The target is an NlpC/P60 family protein from Limnobacter.

Target sequence: MSKVFAVPLRWTVSAAIALSGFAWSTSHAATTTLESAEDMQVGQAIEEQYEHWKGTRHRLGGTSEAGIDCSAFIQNLFAQHFGIDLPRSSREQMVLGSSVPLERLRIGDLMFFRSGPTRRHVAVYIGKGRFLHVSAREGVAISSMNEAYWKHRFLLARRLM

Starting binder: MSDSDDEMSEEDLEEFQRLLQRRMRRFPQKNQERFLEALADFLDSEPSDEGLVERFKAFLERFDRRLRAEQ

Folding the sequences together gives this model.
Amino acid sequence: MSKVFAVPLRWTVSAAIALSGFAWSTSHAATTTLESAEDMQVGQAIEEQYEHWKGTRHRLGGTSEAGIDCSAFIQNLFAQHFGIDLPRSSREQMVLGSSVPLERLRIGDLMFFRSGPTRRHVAVYIGKGRFLHVSAREGVAISSMNEAYWKHRFLLARRLM
Amino acid sequence: MSDSDDEMSEEDLEEFQRLLQRRMRRFPQKNQERFLEALADFLDSEPSDEGLVERFKAFLERFDRRLRAEQ
Repeated sequence: MSKVFAVPLRWTVSAAIALSGFAWSTSHAATTTLESAEDMQVGQAIEEQYEHWKGTRHRLGGTSEAGIDCSAFIQNLFAQHFGIDLPRSSREQMVLGSSVPLERLRIGDLMFFRSGPTRRHVAVYIGKGRFLHVSAREGVAISSMNEAYWKHRFLLARRLM
Repeated sequence: MSDSDDEMSEEDLEEFQRLLQRRMRRFPQKNQERFLEALADFLDSEPSDEGLVERFKAFLERFDRRLRAEQ
């Protein structure tokens, strides 16, 4: 079975941070620093995605700047910025990766909601309860789990990276 | 106010989410794909939110029964 969509090529988060000057203790602080740097890199990529796509309207089945839907937007983000080819539909995207409880969300995790015209909506977490997605009403937008609409429609989260 | 007829009560929404999250924690990674596929079918086949919690409990029972029969 092909695993092109679900599995990152790397087993650990450390490859990009291994500098020769860090040759000593791999303490709890060192582990935290690597995770923070990875979050920053992923967060910067998602910010670039938002800056490019903001103002783009929602269109069911859309795949372009003329109009895009939620799963195509996520597909584009992962292909352009992370080199990961995701399937086209949110249904197929929902089964990829590994389960993430809400209290352990990290930047780049996918969030799925019971919302939108197909009743399944996908977004990417960007920290502090916020997520980037394509709102049917607002287009490419940042929304929050603090909003009752999204809080009450949350289904699950998946980690692909 | 808003379209309250299309929305479940806050209590029902929280119960549905609680049941779903508890179930997601119980599955080893190898069984999660099967559950998520069945969940997707459940969500697609149930267009109304009416009785969602009761229907979801029944879905969970059916899924668990199927798993036990395969062991």

All structures and outcomes here are computed predictions, untested by experiment.

## Step 1

Problem: With the starting binder as the baseline, what does E10H/Q17S/L36D do?

Solution: The predicted effect is negative. The binder shifts pose, H10 only grazes target H152, and S17 loses Q17's hydrogen bonds to the backbone of target K151 and F154. D36 gains a salt bridge to target R158 and hydrogen bonds to S99, but gives up leucine's packing on target V95. The new polar contacts apparently fail to cover the losses.

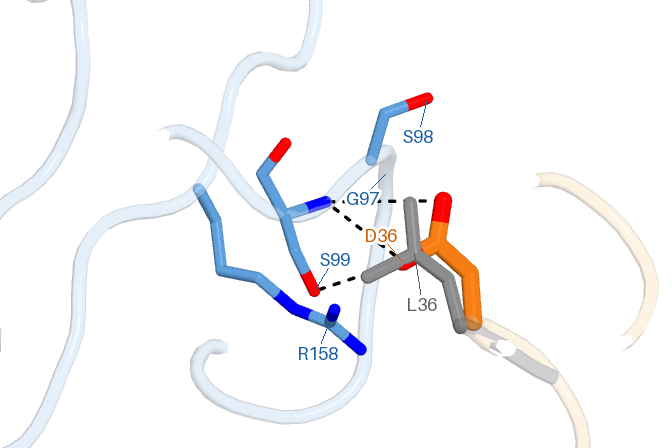
L36D near target G97, S98, S99 and R158, with the old binder laid onto the new pose (old side chain gray, new orange, target blue). In every panel, a dashed line is a polar contact in that particular model; the description keeps to bonds found in a majority of the models.

## Step 2

Problem: How does E37R/L43K fare?

Solution: It is predicted to diminish binding sharply, leaving no reliable pose. In the baseline, L43 rests against target L155, and E37 brushes target R91 and V95. A charge in place of the hydrophobic L43 is a plausible cause, though neither substitution is tested alone.

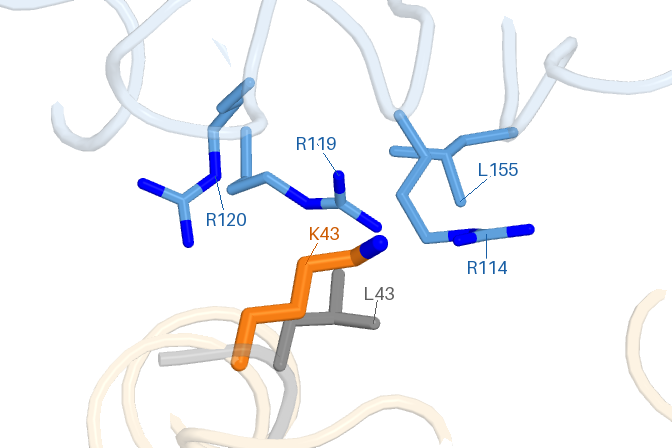
L43K laid onto the baseline pose, near target R114, R119, R120 and L155.

## Step 3

Problem: What follows from E7K/L36Y?

Solution: This pair is predicted to diminish binding. Reversing the charge of E7 removes its salt bridge to target R153. Y36 hydrogen-bonds to target S99 and lies against L156 and R158, but leaves V95. Either loss could be responsible.

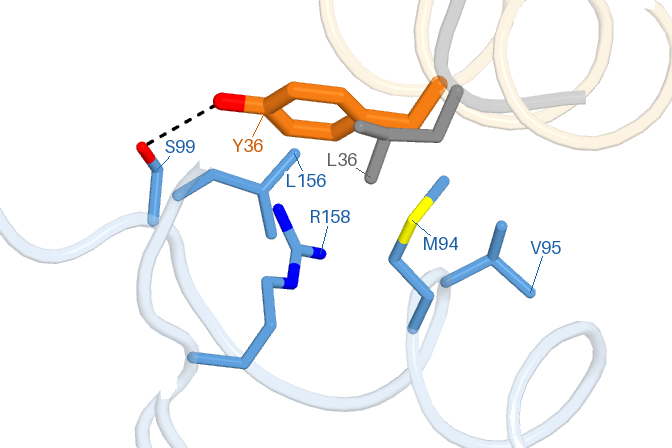
L36Y among target M94, V95, S99, L156 and R158.

## Step 4

Problem: What is the effect of Q32E/L52F?

Solution: The predicted effect is positive, and this design becomes the baseline. Q32's hydrogen bond to target R158 turns into a salt bridge, and binder Q17 gains packing on target H152. L52 only skims target R114, and F52 has no lasting contact, so the new charge pair is the likelier explanation, although it is not isolated.

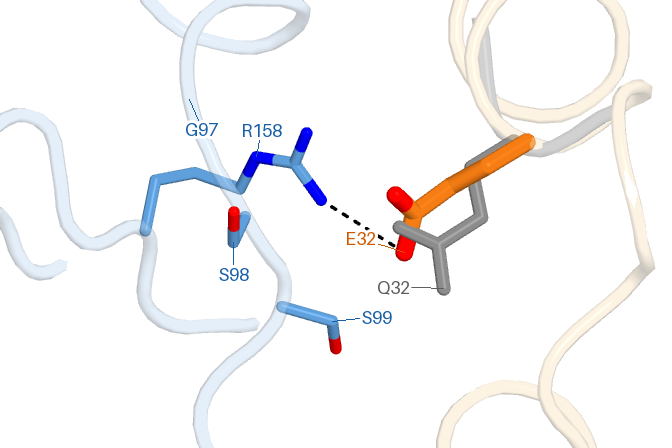
Q32E beside target G97, S98, S99 and R158.

## Step 5

Problem: How does Q21W/D41W/D44Q compare with the baseline?

Solution: Its predicted effect is strongly negative, and the binder cannot be placed with confidence. In the baseline, Q21 hydrogen-bonds to the backbone of target L155, D41 pairs with target R91, and D44 with target R91 and R120. Removing both acids probably leaves those arginines poorly matched, and the tryptophans may be too bulky.

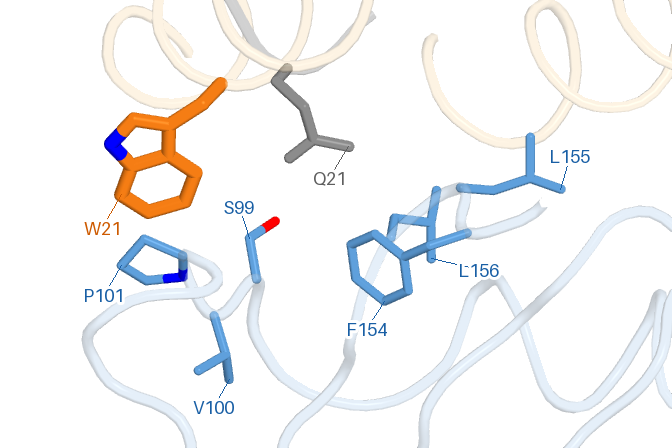
Q21W near target S99, P101, F154, L155 and L156.

## Step 6

Problem: What happens with E10P/A40N?

Solution: Predicted binding is about unchanged, so the baseline stays. P10 keeps the packing on target H152. Like alanine, N40 sits against target R91, and its side chain adds hydrogen bonds to target R120 and the R91 backbone. Binder E33 and L43 gain packing, while E37 loses a salt bridge to target R91, so gains and losses may cancel.

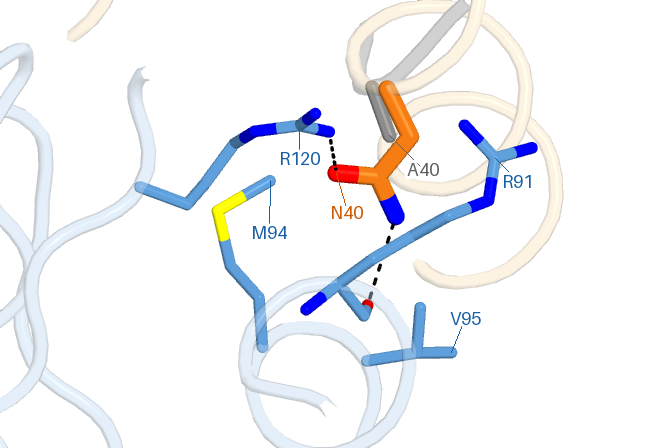
A40N among target R91, M94, V95 and R120.

## Step 7

Problem: Where does L13M/R25Q/L36F lead?

Solution: These substitutions are predicted to diminish binding. M13 still meets target H152, but Q25 loses the salt bridge to target E103. F36 keeps target V95 and extends to L156 and R158, while binder L20 and Q21 lose their contacts with target L155. The missing charge or a nudge from the larger ring could explain the decline.

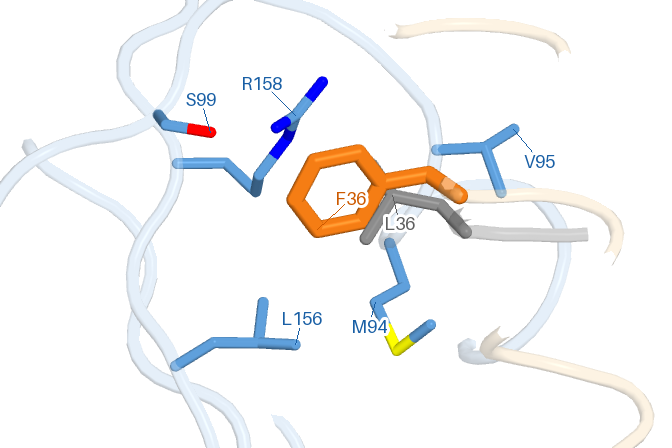
L36F among target M94, V95, S99, L156 and R158.

## Step 8

Problem: What should we expect from F16L/R25L/A40E?

Solution: The predicted effect is heavily negative, with no dependable pose. The substitutions remove the ring that rests on target L155 and the charge that pairs with target E103, and put a longer, acidic side chain beside target R91. Their separate costs are unknown.

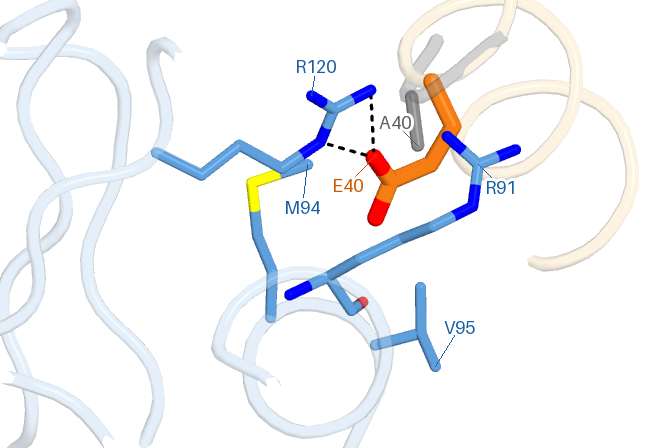
A40E near target R91, M94, V95 and R120.

## Step 9

Problem: How does the design respond to M1S/L39F?

Solution: The predicted effect is neutral, and neither substitution is kept. Binder position 1 has no stable target contact either way. F39 settles against target L156, which leucine only grazes, but the added hydrophobic contact brings no evident benefit.

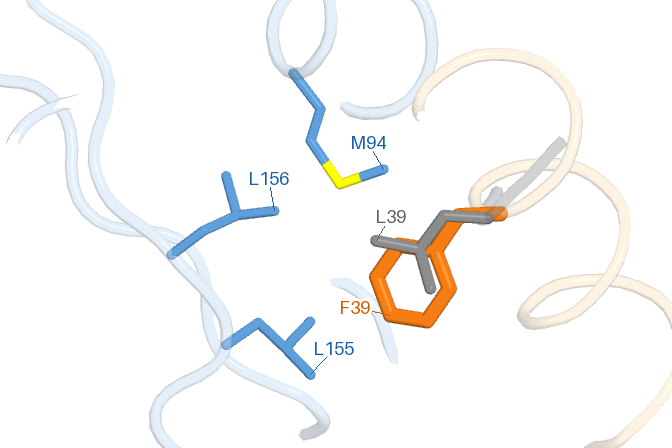
L39F beside target M94, L155 and L156.

## Step 10

Problem: What does Q21M/E32I/E46L do?

Solution: It is predicted to diminish binding greatly, and no trustworthy pose emerges. Methionine cannot reproduce Q21's hydrogen bond to the target L155 backbone, nor isoleucine E32's salt bridge to target R158. These losses probably matter more than replacing E46, which hardly reaches target R119.

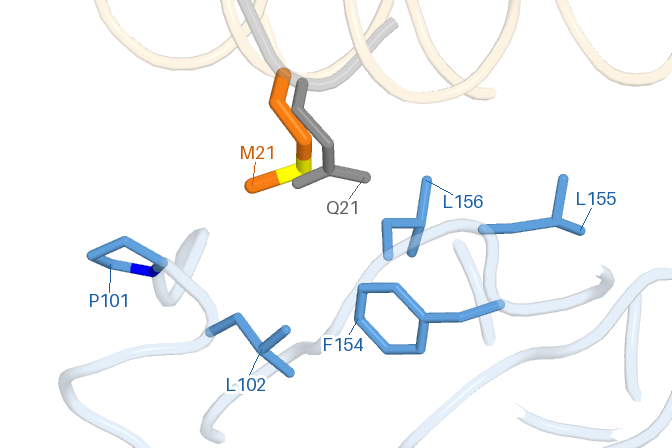
Q21M laid onto the baseline pose, near target P101, L102, F154, L155 and L156.

## Step 11

Problem: How does E10Q/L13I/L36Q turn out?

Solution: A large negative effect is predicted, without a convincing pose. In the baseline, E10 and L13 lie against target H152, and L36 against target V95. A polar glutamine may suit that valine poorly. Every variant replacing L36 fares worse, which suggests that leucine fits well, though each carries other substitutions.

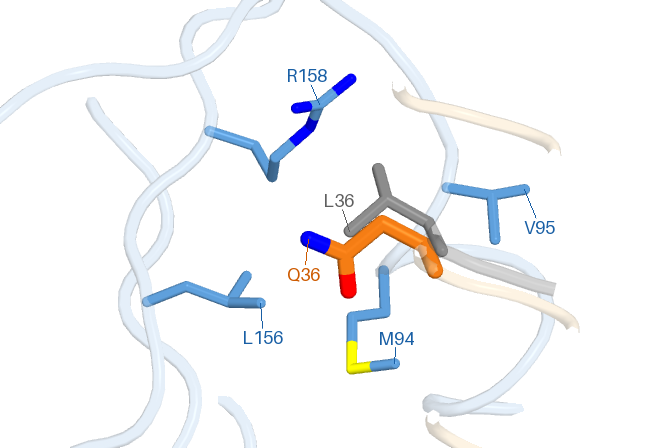
L36Q laid onto the baseline pose, near target M94, V95, L156 and R158.

## Step 12

Problem: What comes of L13A/L39F?

Solution: Predicted binding holds roughly level, and the baseline is retained. F39 again meets target L156, and binder E7 gains a salt bridge to target R153. The small A13 still reaches target H152, suggesting that this contact does not need a long side chain.

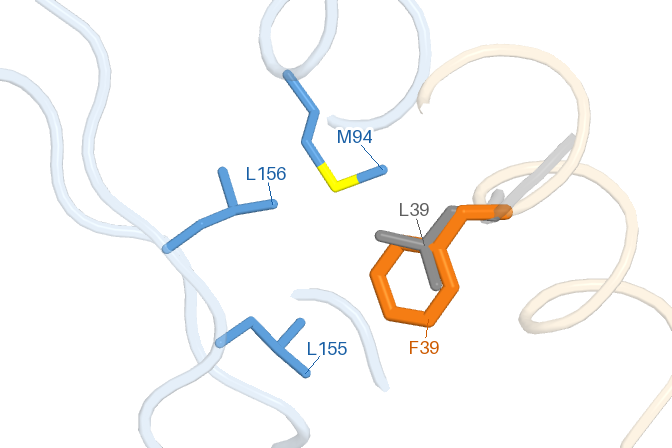
L39F with target M94, L155 and L156.

## Step 13

Problem: What is the outcome of E46Q/E70A?

Solution: Little change is predicted, and the pair is not carried forward. Binder position 46 stays at the fringe near target R119, and position 70 has no persistent contact. Binder E37 loses its contacts with target R91 and V95, hinting that they are dispensable.

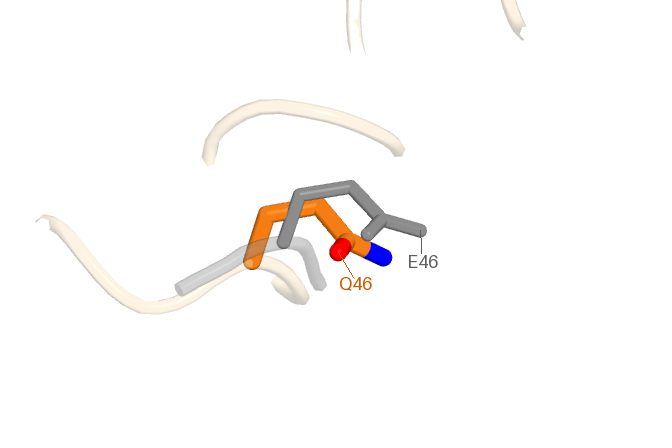
E46Q, with no target residue close enough to draw.

## Step 14

Problem: How does L13A/E37K/A40N fare?

Solution: It is predicted to boost binding and becomes the baseline. A13 keeps its contact with target H152. K37 gives up the salt bridge to target R91 but stays against V95. N40 hydrogen-bonds to target R120 and the R91 backbone, while binder E33 and L43 gain packing on target V95 and R120, respectively.

L13A and A40N each appear in earlier neutral steps, so E37K or the combination may make the difference; the contacts do not settle why. Tolerance of a positive charge at 37 also points toward L43K as the trouble in step 2.

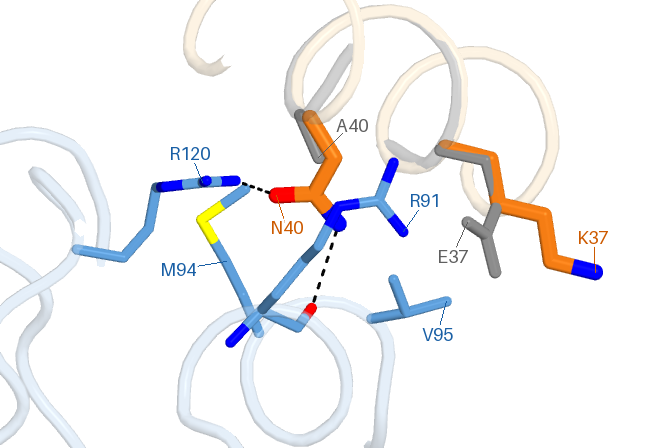
A40N and E37K near target R91, M94, V95 and R120.

## Step 15

Problem: What happens with M1S/E46Q?

Solution: The predicted effect is negligible, so the baseline stands. Position 1 still makes no regular contact. Binder residue 46 hydrogen-bonds to target R119 through its own backbone, which probably explains why either side chain serves.

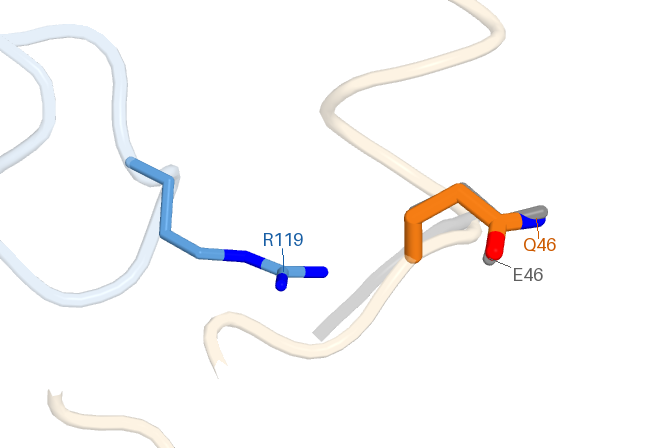
E46Q beside target R119.

## Step 16

Problem: What follows from L20Y/R25Q/F52I?

Solution: This set is predicted to diminish binding severely. Y20 lies against target L156 instead of L155, Q25 loses the salt bridge to target E103, and I52 only skims target R114, where F52 packs in the current baseline. Binder D6 also loses salt bridges to target R114 and R153. A new one between binder D49 and target R119 apparently cannot compensate.

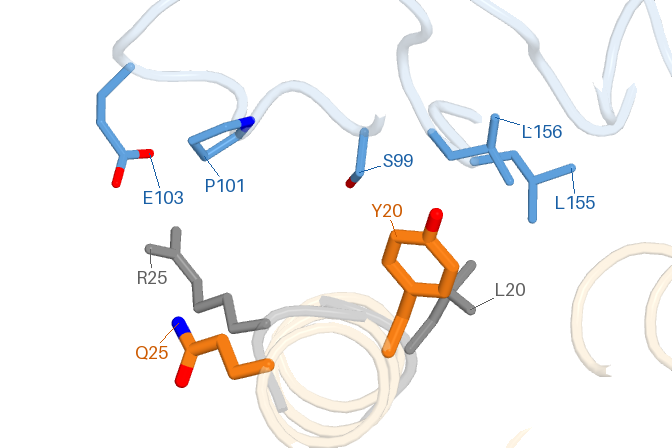
L20Y and R25Q near target S99, P101, E103, L155 and L156.

## What the target wants

The best design comes from step 14. It carries L13A/Q32E/E37K/A40N/L52F, which together are predicted to boost binding greatly over the start.

Final binder: MSDSDDEMSEEDAEEFQRLLQRRMRRFPQKNEERFLKALNDFLDSEPSDEGFVERFKAFLERFDRRLRAEQ

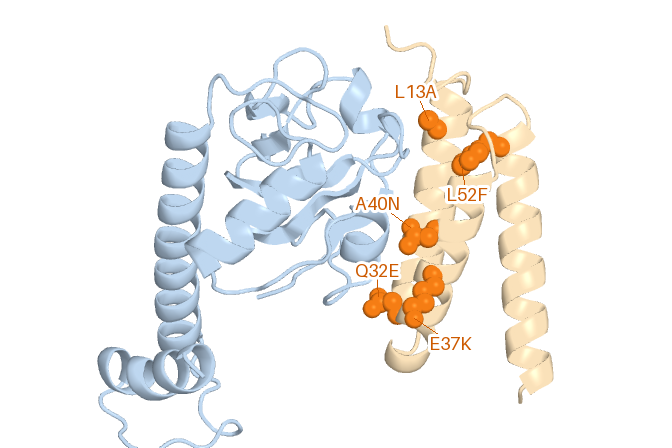
The final complex, with the target pale blue, the binder pale orange and side chains that differ from the start as orange spheres.

The predictions favor a hydrophobic center, with binder F16, L20 and L43 on target L155, and L36 on target V95. Around it they favor complementary charges: E32 for target R158, D41 and D44 for target R91 and R120, D6 for target R114 and R153, and R25 for target E103. Amide side chains suit the target's exposed backbone, with binder Q17 and Q21 bonding along target K151 to L155, and N40 at target R91.

There appears to be latitude at binder positions 1, 46 and 70, and room for alanine at 13, lysine at 37 and phenylalanine at 39. The predictions disfavor designs that replace L36 with a polar or aromatic residue, put a charge at 43, replace Q21, or strip the charges from 25, 32, 41 and 44. Because every step combines substitutions, these preferences for individual positions remain inferences.